The target is a YdhG-like domain-containing protein.

Target sequence: MAKRKPTKPTAAPDTAPVKLLSGGNPQIAKADGDAPVQAYIAAMPDWKSAVGKRLDALIETAVPGVFKAVKWNTPFYGVDGRSWFLGFHCFTKYVKVAFLFGAKLRPLPPVASKDPNARYLHVHEDGDLDEEQFAAWVKQAAALPGWVP

Starting binder: SDREVVEYFLALIEELMRLAAERDLEQGLRIAREMERMARENPSAAPRYRLFFDFIGNDDSFLRRVRRRLR

A model of the two together, with the target as the first chain:
């Protein structure tokens, strides 16, 4: 009997390049899952895309099965798809990581927030990401109750 | 209810981010003023307003311009 060929994926419609907003932040529509986060990371300009890829990989290793989404043109990571422990966003001079309950992490992530619960980390072009420390923060953050938007 | 307040506030954030992408300052200001009012009048909205502007709004040039025009 004739074999059915696998259906080829439908080619994407003619797609415009992802628009970059202030600071080079990719405009990605709100959506759940890995695909929108990967689209965001691929669209990050210059050196920031490599940072995004590395952050994503470290988070996945630290928290197997982590849930991902894009909200407010920002990747978010969580343990249950409804609450979130980390997000990151592009600005002109750095990629800014938010630990939504970062005040409970030890050592404290280095950048203070006016929100008493949050702390930030700035990743600069010429700064090395301390990957071991980042992974340790991610593991701690994932064990806390997550932030519900 | 608090749930309804939060859902409305999150919709305002989504609309502001859309307007930021279009660089629509006048409509962006209208949304940001409503967000500020919601934050003042509703305890459940205030932490979300503070976090949004501290995480994104203070570092983004368009949103800084919007916030400056609020005060």
């Amino acid at each position: 009997m004739a074999k059915r060929k696998p259906t080829k994926p439908t080619a994407a419609p003619d797609t415009a390049p992802v628009k970059l907003l202030s600071g080079g932040n990719p405009q990605i529509a709100k959506a759940d899952g890995d695909a929108p986060v990967q689209a965001y990371i691929a669209a990050m300009p210059d050196w920031k895309s490599a940072v995004g890829k590395r952050l994503d990989a470290l988070i996945e290793t630290a928290v197997p099965g982590v849930f991902k989404a894009v909200k407010w043109n920002t990747p978010f990571y969580g343990v249950d798809g409804r609450s979130w422990f980390l997000g990151f966003h592009c600005f002109t001079k750095y990629v800014k990581v938010a630990f939504l309950f970062g005040a409970k992490l030890r050592p404290l992530p280095p950048v203070a927030s006016k929100d008493p619960n949050a702390r930030y980390l700035h990743v600069h072009e010429d700064g090395d990401l301390d990957e071991e420390q980042f992974a340790a923060w991610v593991k701690q953050a994932a064990a806390l109750p997550g932030w519900v938007p | 209810s608090d749930r309804e307040v939060v859902e409305y506030f999150l919709a305002l954030i989504e609309e502001l981010m859309r307007l930021a992408a279009e660089r629509d300052l006048e409509q962006g200001l209208r949304i940001a003023r409503e967000m500020e009012r919601m934050a003042r009048e509703n305890p459940s909205a205030a932490p979300r307003y503070r976090l949004f502007f501290d995480f994104i709004g203070n570092d983004d040039s368009f949103l800084r311009r919007v916030r400056r025009r609020l005060r």

All structures and binding effects described here are computed predictions; none is measured.

## Step 1: I56F

Does I56F strengthen the binder's hold on the target? Yes, predicted binding is stronger. In helix 3, both isoleucine and phenylalanine rest against target H89. An aromatic ring may suit that histidine, but some packing disappears elsewhere, so the contacts do not clearly explain the gain. This variant becomes the parent, the best design so far and the base for further replacements.

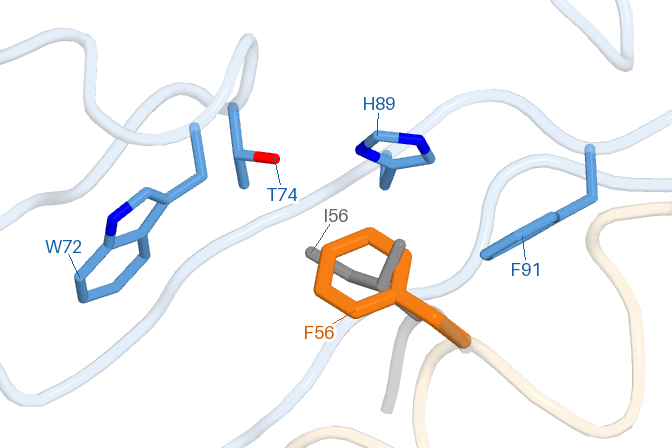
I56F near target W72, H89 and F91, with the old side chain gray, the new one orange and target residues blue. Here and below, any dashes link polar atoms that lie close in one sampled model; only those that persist from model to model count as bonds in the text.

## Step 2: V6F+E14F+D59R

Before I order V6F+E14F+D59R, does it hurt binding? Yes, predicted binding suffers badly. In the parent, E14 in helix 1 and D59 in helix 3 form salt bridges with target K30 and K96 respectively, while V6 only grazes target P149. Removing both acids and putting arginine near a lysine could be costly, but the variant cannot be placed reliably, so its contacts are unknown.

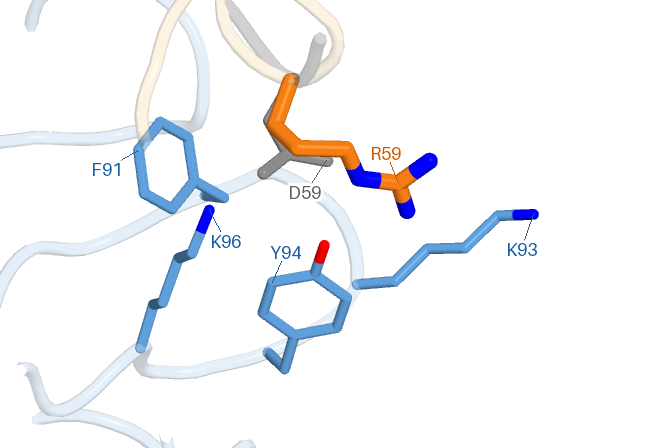
D59R, laid onto the parent's pose, near target F91, Y94 and K96.

## Step 3: R3W+D59F+S61T

Is R3W+D59F+S61T worth synthesizing for tighter binding? No, it is expected to bind far worse. Binder D59 gives up its contacts with target F91, Y94 and K96, S61 in helix 4 loses a hydrogen bond to target S22, and R3 loses a light touch on the target's C-terminus. None of the new residues finds a lasting partner. The missing salt bridge is a plausible cause, though it is not tested alone.

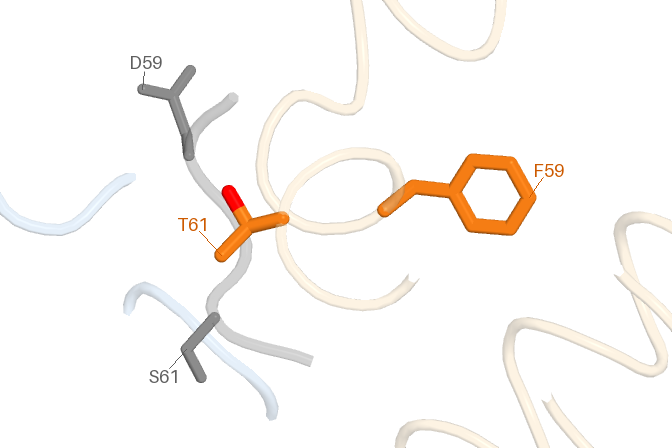
D59F+S61T, with the parent laid onto the new pose.

## Step 4: L51V

Is L51V likely to reinforce the interaction? No, it is predicted to undermine it severely. Leucine in helix 3 lies against target D115 and W147, whereas valine keeps only D115. The shorter side chain probably leaves hydrophobic surface uncovered.

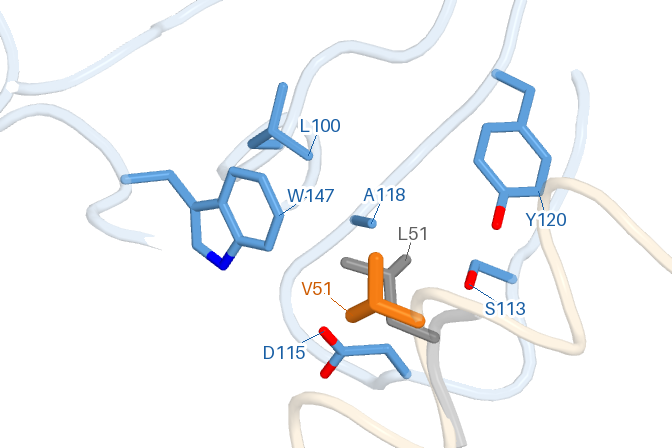
L51V near target L100, D115 and W147.

## Step 5: A21G+D54E+F56I

Does A21G+D54E+F56I tighten the binder's grip? Yes, modelled binding improves, and this becomes the parent. Glycine in helix 1 gives up alanine's backbone hydrogen bond to target K19 and most of its contact with target L21. In helix 3, the longer E54 still holds target K114 but exchanges hydrogen bonds to target S113 and Y120 for a backbone bond to K96. The restored I56 meets target W72 and F91 as well as H89.

Binder E14 also trades its salt bridge for packing against target K30 and W72 and a bond to W72's backbone. The helices may seat better, but no single replacement can take the credit.

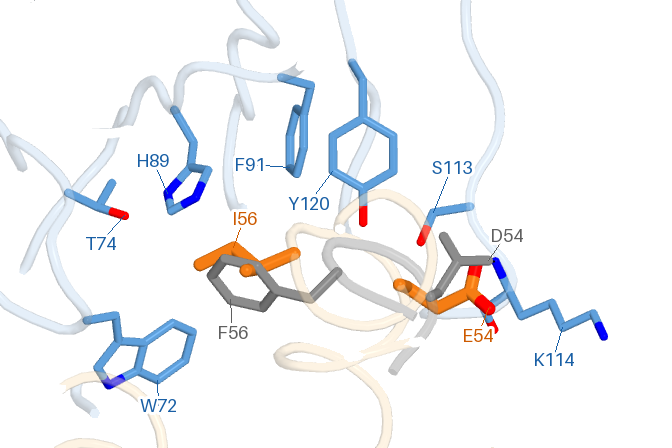
D54E+F56I near target W72, H89, F91 and K114.

## Step 6: R3E+A20G+E54D

Before R3E+A20G+E54D goes on the order sheet, does it harm binding? Yes, the predicted loss is large. D54 regains hydrogen bonds to target S113 and Y120 but drops the backbone bond to K96. In helix 1, R3 loses its bond to the backbone of target P149, and A20 its packing against target L21. A second consecutive glycine may also destabilize that helix.

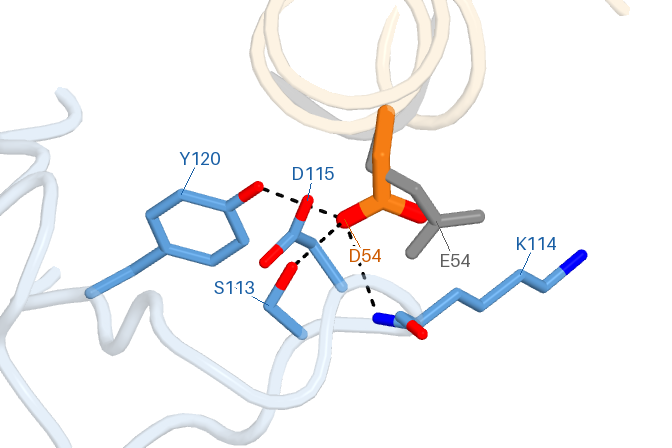
E54D near target S113, K114 and Y120.

## Step 7: A20Q+F52L+E54H

Is A20Q+F52L+E54H worth making if I want a tighter binder? No, its computed binding is much weaker. Q20 keeps alanine's contact with target L21, and L52 in helix 3 keeps target W72 while adding W147. H54 still leans on target K114 but lacks glutamate's hydrogen bonds. Losing an acid beside a lysine may matter, although the three effects cannot be separated.

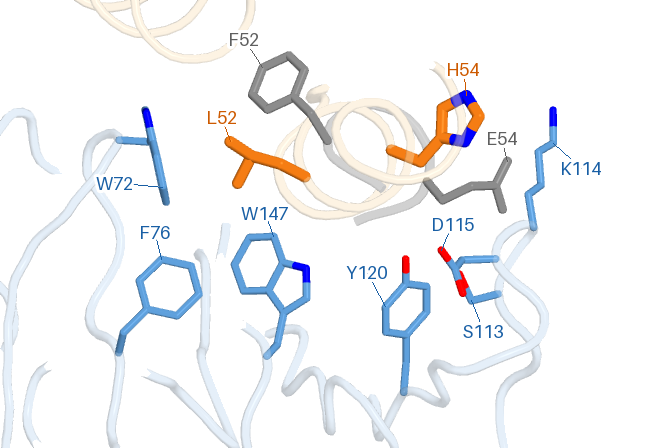
F52L+E54H near target W72, K114 and W147.

## Step 8: F55V

Is the interaction likely to be reinforced by F55V? No, it is greatly weakened in the prediction. From helix 3, F55 fills a pocket lined by target T74, G87, F88, H89, K96, A98 and Y120. Valine keeps the backbone hydrogen bonds to target K96 and Y120 but packs only against D115, and the binder shifts. It appears too small to anchor the helix there.

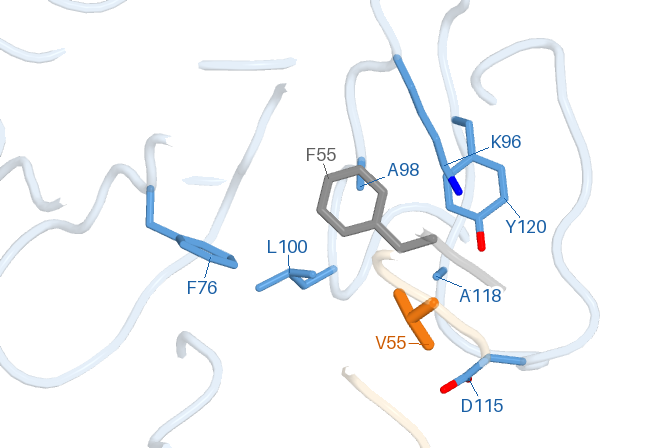
F55V near target K96, A98, D115 and Y120.

## Step 9: A20F+P47K+L51V

Does A20F+P47K+L51V strengthen the hold on the target? No, predicted binding gets far weaker. F20 loses alanine's packing against target L21, and position 47 in helix 3 goes from marginal contact to none that persists. V51 touches target D115 and W147 but misses W72 and L100, which leucine reaches. This fits the earlier loss from L51V alone, though the other replacements may contribute.

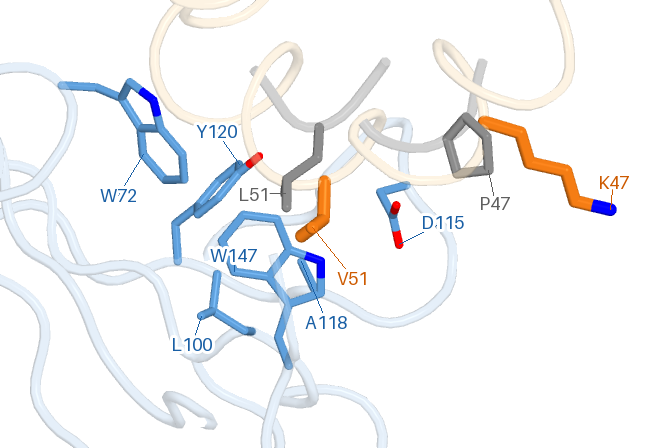
P47K+L51V near target W72, L100, D115 and W147.

## Step 10: F52W+F55Y+D60M

If I order F52W+F55Y+D60M, will binding suffer? Yes, heavily, according to the prediction. W52 only brushes target W72, where phenylalanine sits firmly. Y55 loses contact with target G87 and F88, along with the backbone bonds to K96 and Y120, suggesting that the pocket accommodates a hydroxyl poorly. Loop residue 60, previously marginal, gains packing against target L21, evidently without compensating.

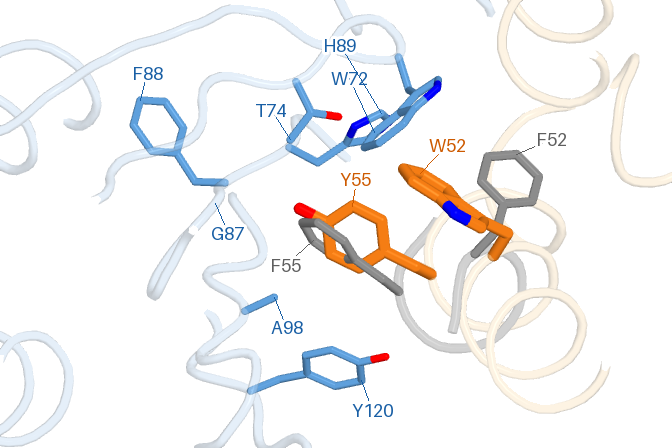
F52W+F55Y near target W72, G87, F88 and Y120.

## Step 11: F52H

Is F52H worth synthesizing to gain affinity? No, it is predicted to bind much worse. Histidine keeps phenylalanine's contact with target W72 and adds W147, so the local contacts do not explain the drop. A polar ring may be a poor match for two tryptophans, and binder E14 also loses its grip on target W72.

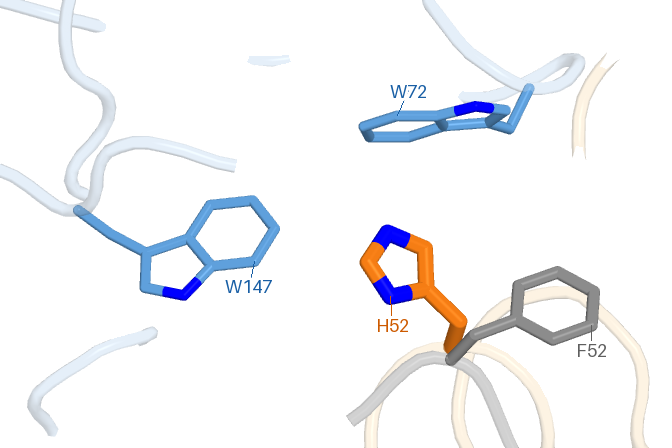
F52H near target W72 and W147.

## Step 12: V5S

Is V5S likely to reinforce the interaction? No, predicted binding is left about as it is, and the parent stays. Neither valine nor serine at this helix 1 position makes sustained contact with the target, which probably explains the tolerance.

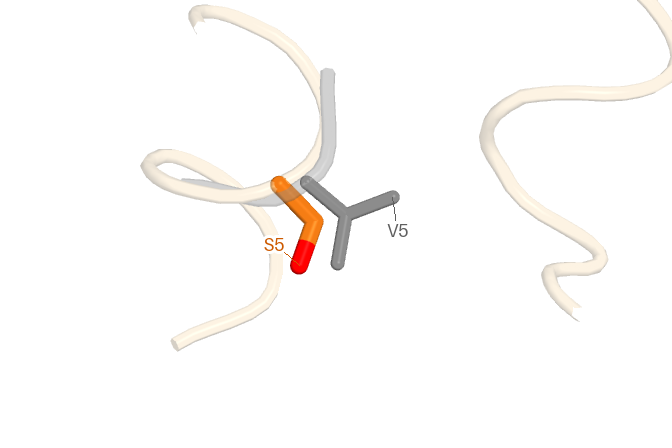
V5S, with no target residue close enough to be drawn.

## Step 13: M17A

Does M17A help the binder hold on? No, modelled binding falls sharply. Methionine in helix 1 lies against target W72 and N73. Alanine retains the W72 contact and a backbone hydrogen bond to N73, but no longer packs against N73. Methionine's length seems to matter for filling this space.

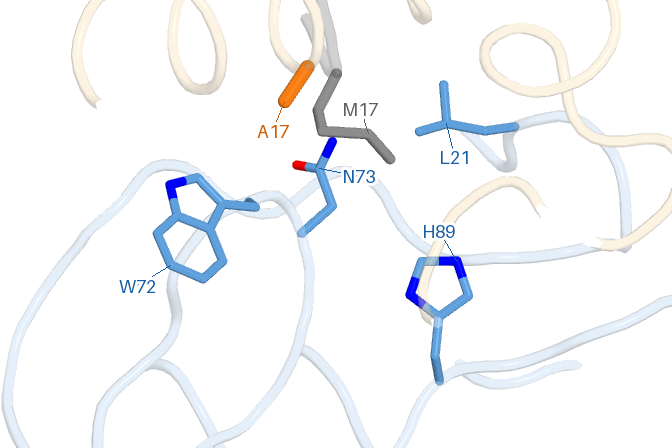
M17A near target L21, W72 and N73.

## Step 14: I56E

Before I add I56E to the order, does it hurt binding? Yes, a steep loss is predicted. Isoleucine nestles among target W72, H89 and F91, while glutamate keeps only H89. A charged group probably pays heavily for shedding water among these rings, where both isoleucine and phenylalanine are accepted.

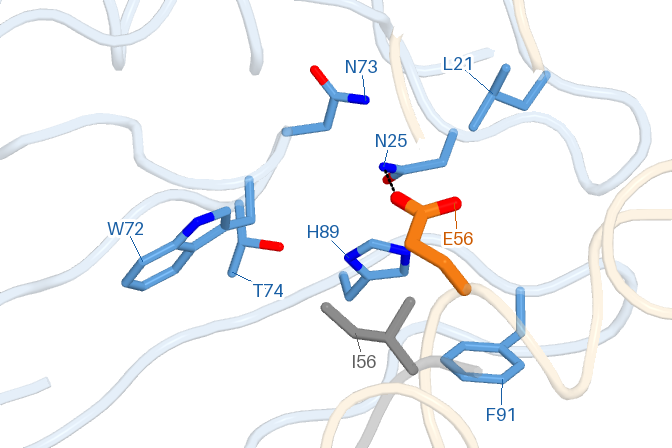
I56E near target W72, H89 and F91.

## Step 15: S61E

Is S61E worth making for tighter binding? Probably not; predicted binding looks about the same, so the parent keeps serine. This helix 4 position swaps a hydrogen bond to target S22 for one to T92, apparently an even trade.

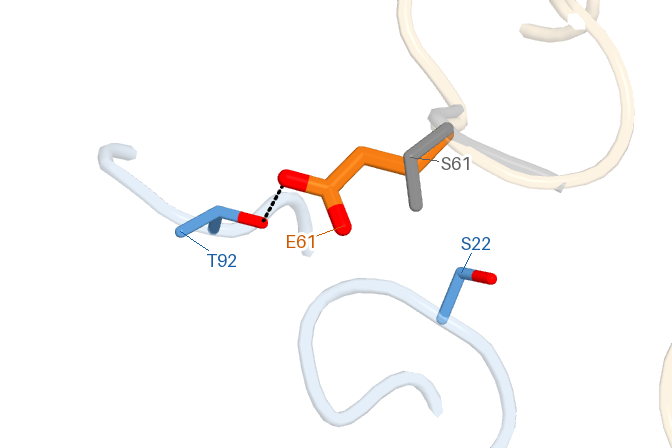
S61E near target S22 and T92.

## Step 16: L10I

Is the interaction likely to be reinforced by L10I? No, it is expected to weaken greatly. Isoleucine in helix 1 keeps leucine's contact with target P149 and adds W72. However, binder E14 loses its bond to the backbone of target W72, and binder M17 its packing against target N73. Branching nearer the backbone may disturb how the helix sits, though new polar contacts also appear and leave the cause uncertain.

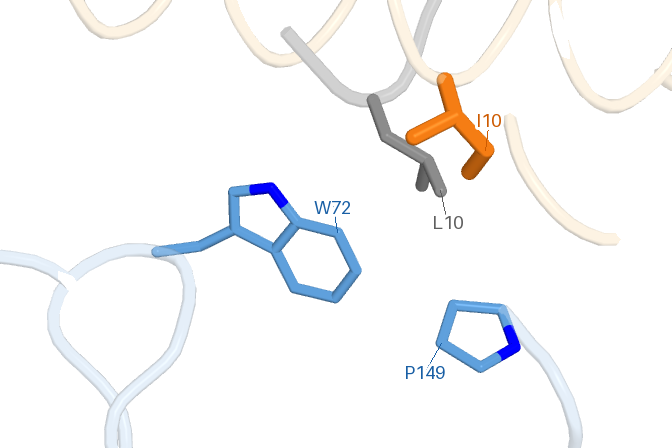
L10I near target W72 and P149.

## Step 17: E54W

Does E54W strengthen the binder's hold? No, computed binding is far weaker. Tryptophan still rests on target K114 and makes a backbone bond to Y120, but glutamate's hydrogen bonds to target K96 and K114 are gone. As with the histidine variant, this suggests that the site prefers an acid to a ring.

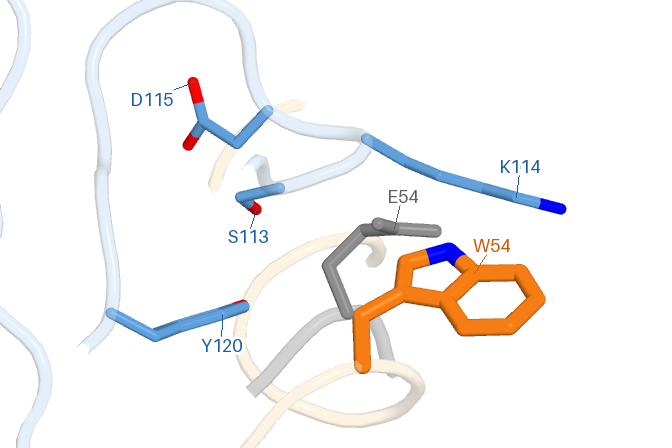
E54W near target S113, K114 and Y120.

## The resulting design

The best design comes from step 5 and is predicted to bind far better than the starting binder. Because position 56 returns to isoleucine, its net change is A21G+D54E, and neither replacement is tested alone.

Final binder: SDREVVEYFLALIEELMRLAGERDLEQGLRIAREMERMARENPSAAPRYRLFFEFIGNDDSFLRRVRRRLR

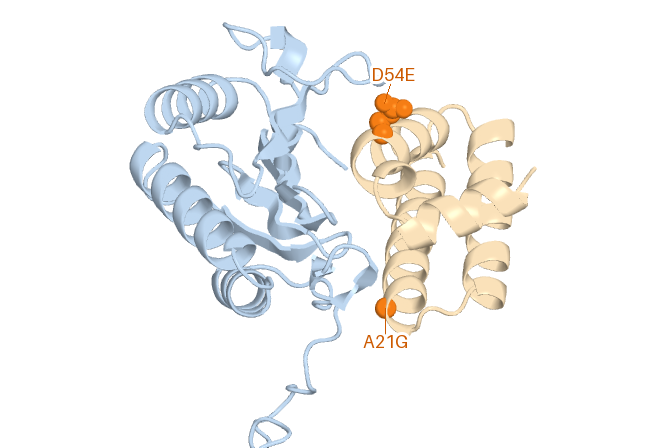
The final complex, with the target pale blue, the binder pale orange and A21G+D54E as orange spheres.

What does this target want from a binder? The predictions favor a closely fitted hydrophobic face on helix 3. That means phenylalanine at 55 in the pocket around target F88, A98 and Y120, leucine at 51 reaching target L100 and W147, phenylalanine at 52 against target W72, and isoleucine or phenylalanine at 56 beside target H89. In helix 1, they favor leucine at 10 and methionine at 17, with I13 and E14 also covering target W72.

Acids appear to suit the nearby lysines, with binder E54 at target K114 and binder D59 at target K96, although the evidence for D59 comes only from combined replacements. Binder positions 5 and 61 tolerate the polar replacements tried. The predictions argue against shortening binder residues 17, 51 or 55, putting polar or charged groups at 52 or 56, placing a ring at 54, or swapping leucine for isoleucine at 10.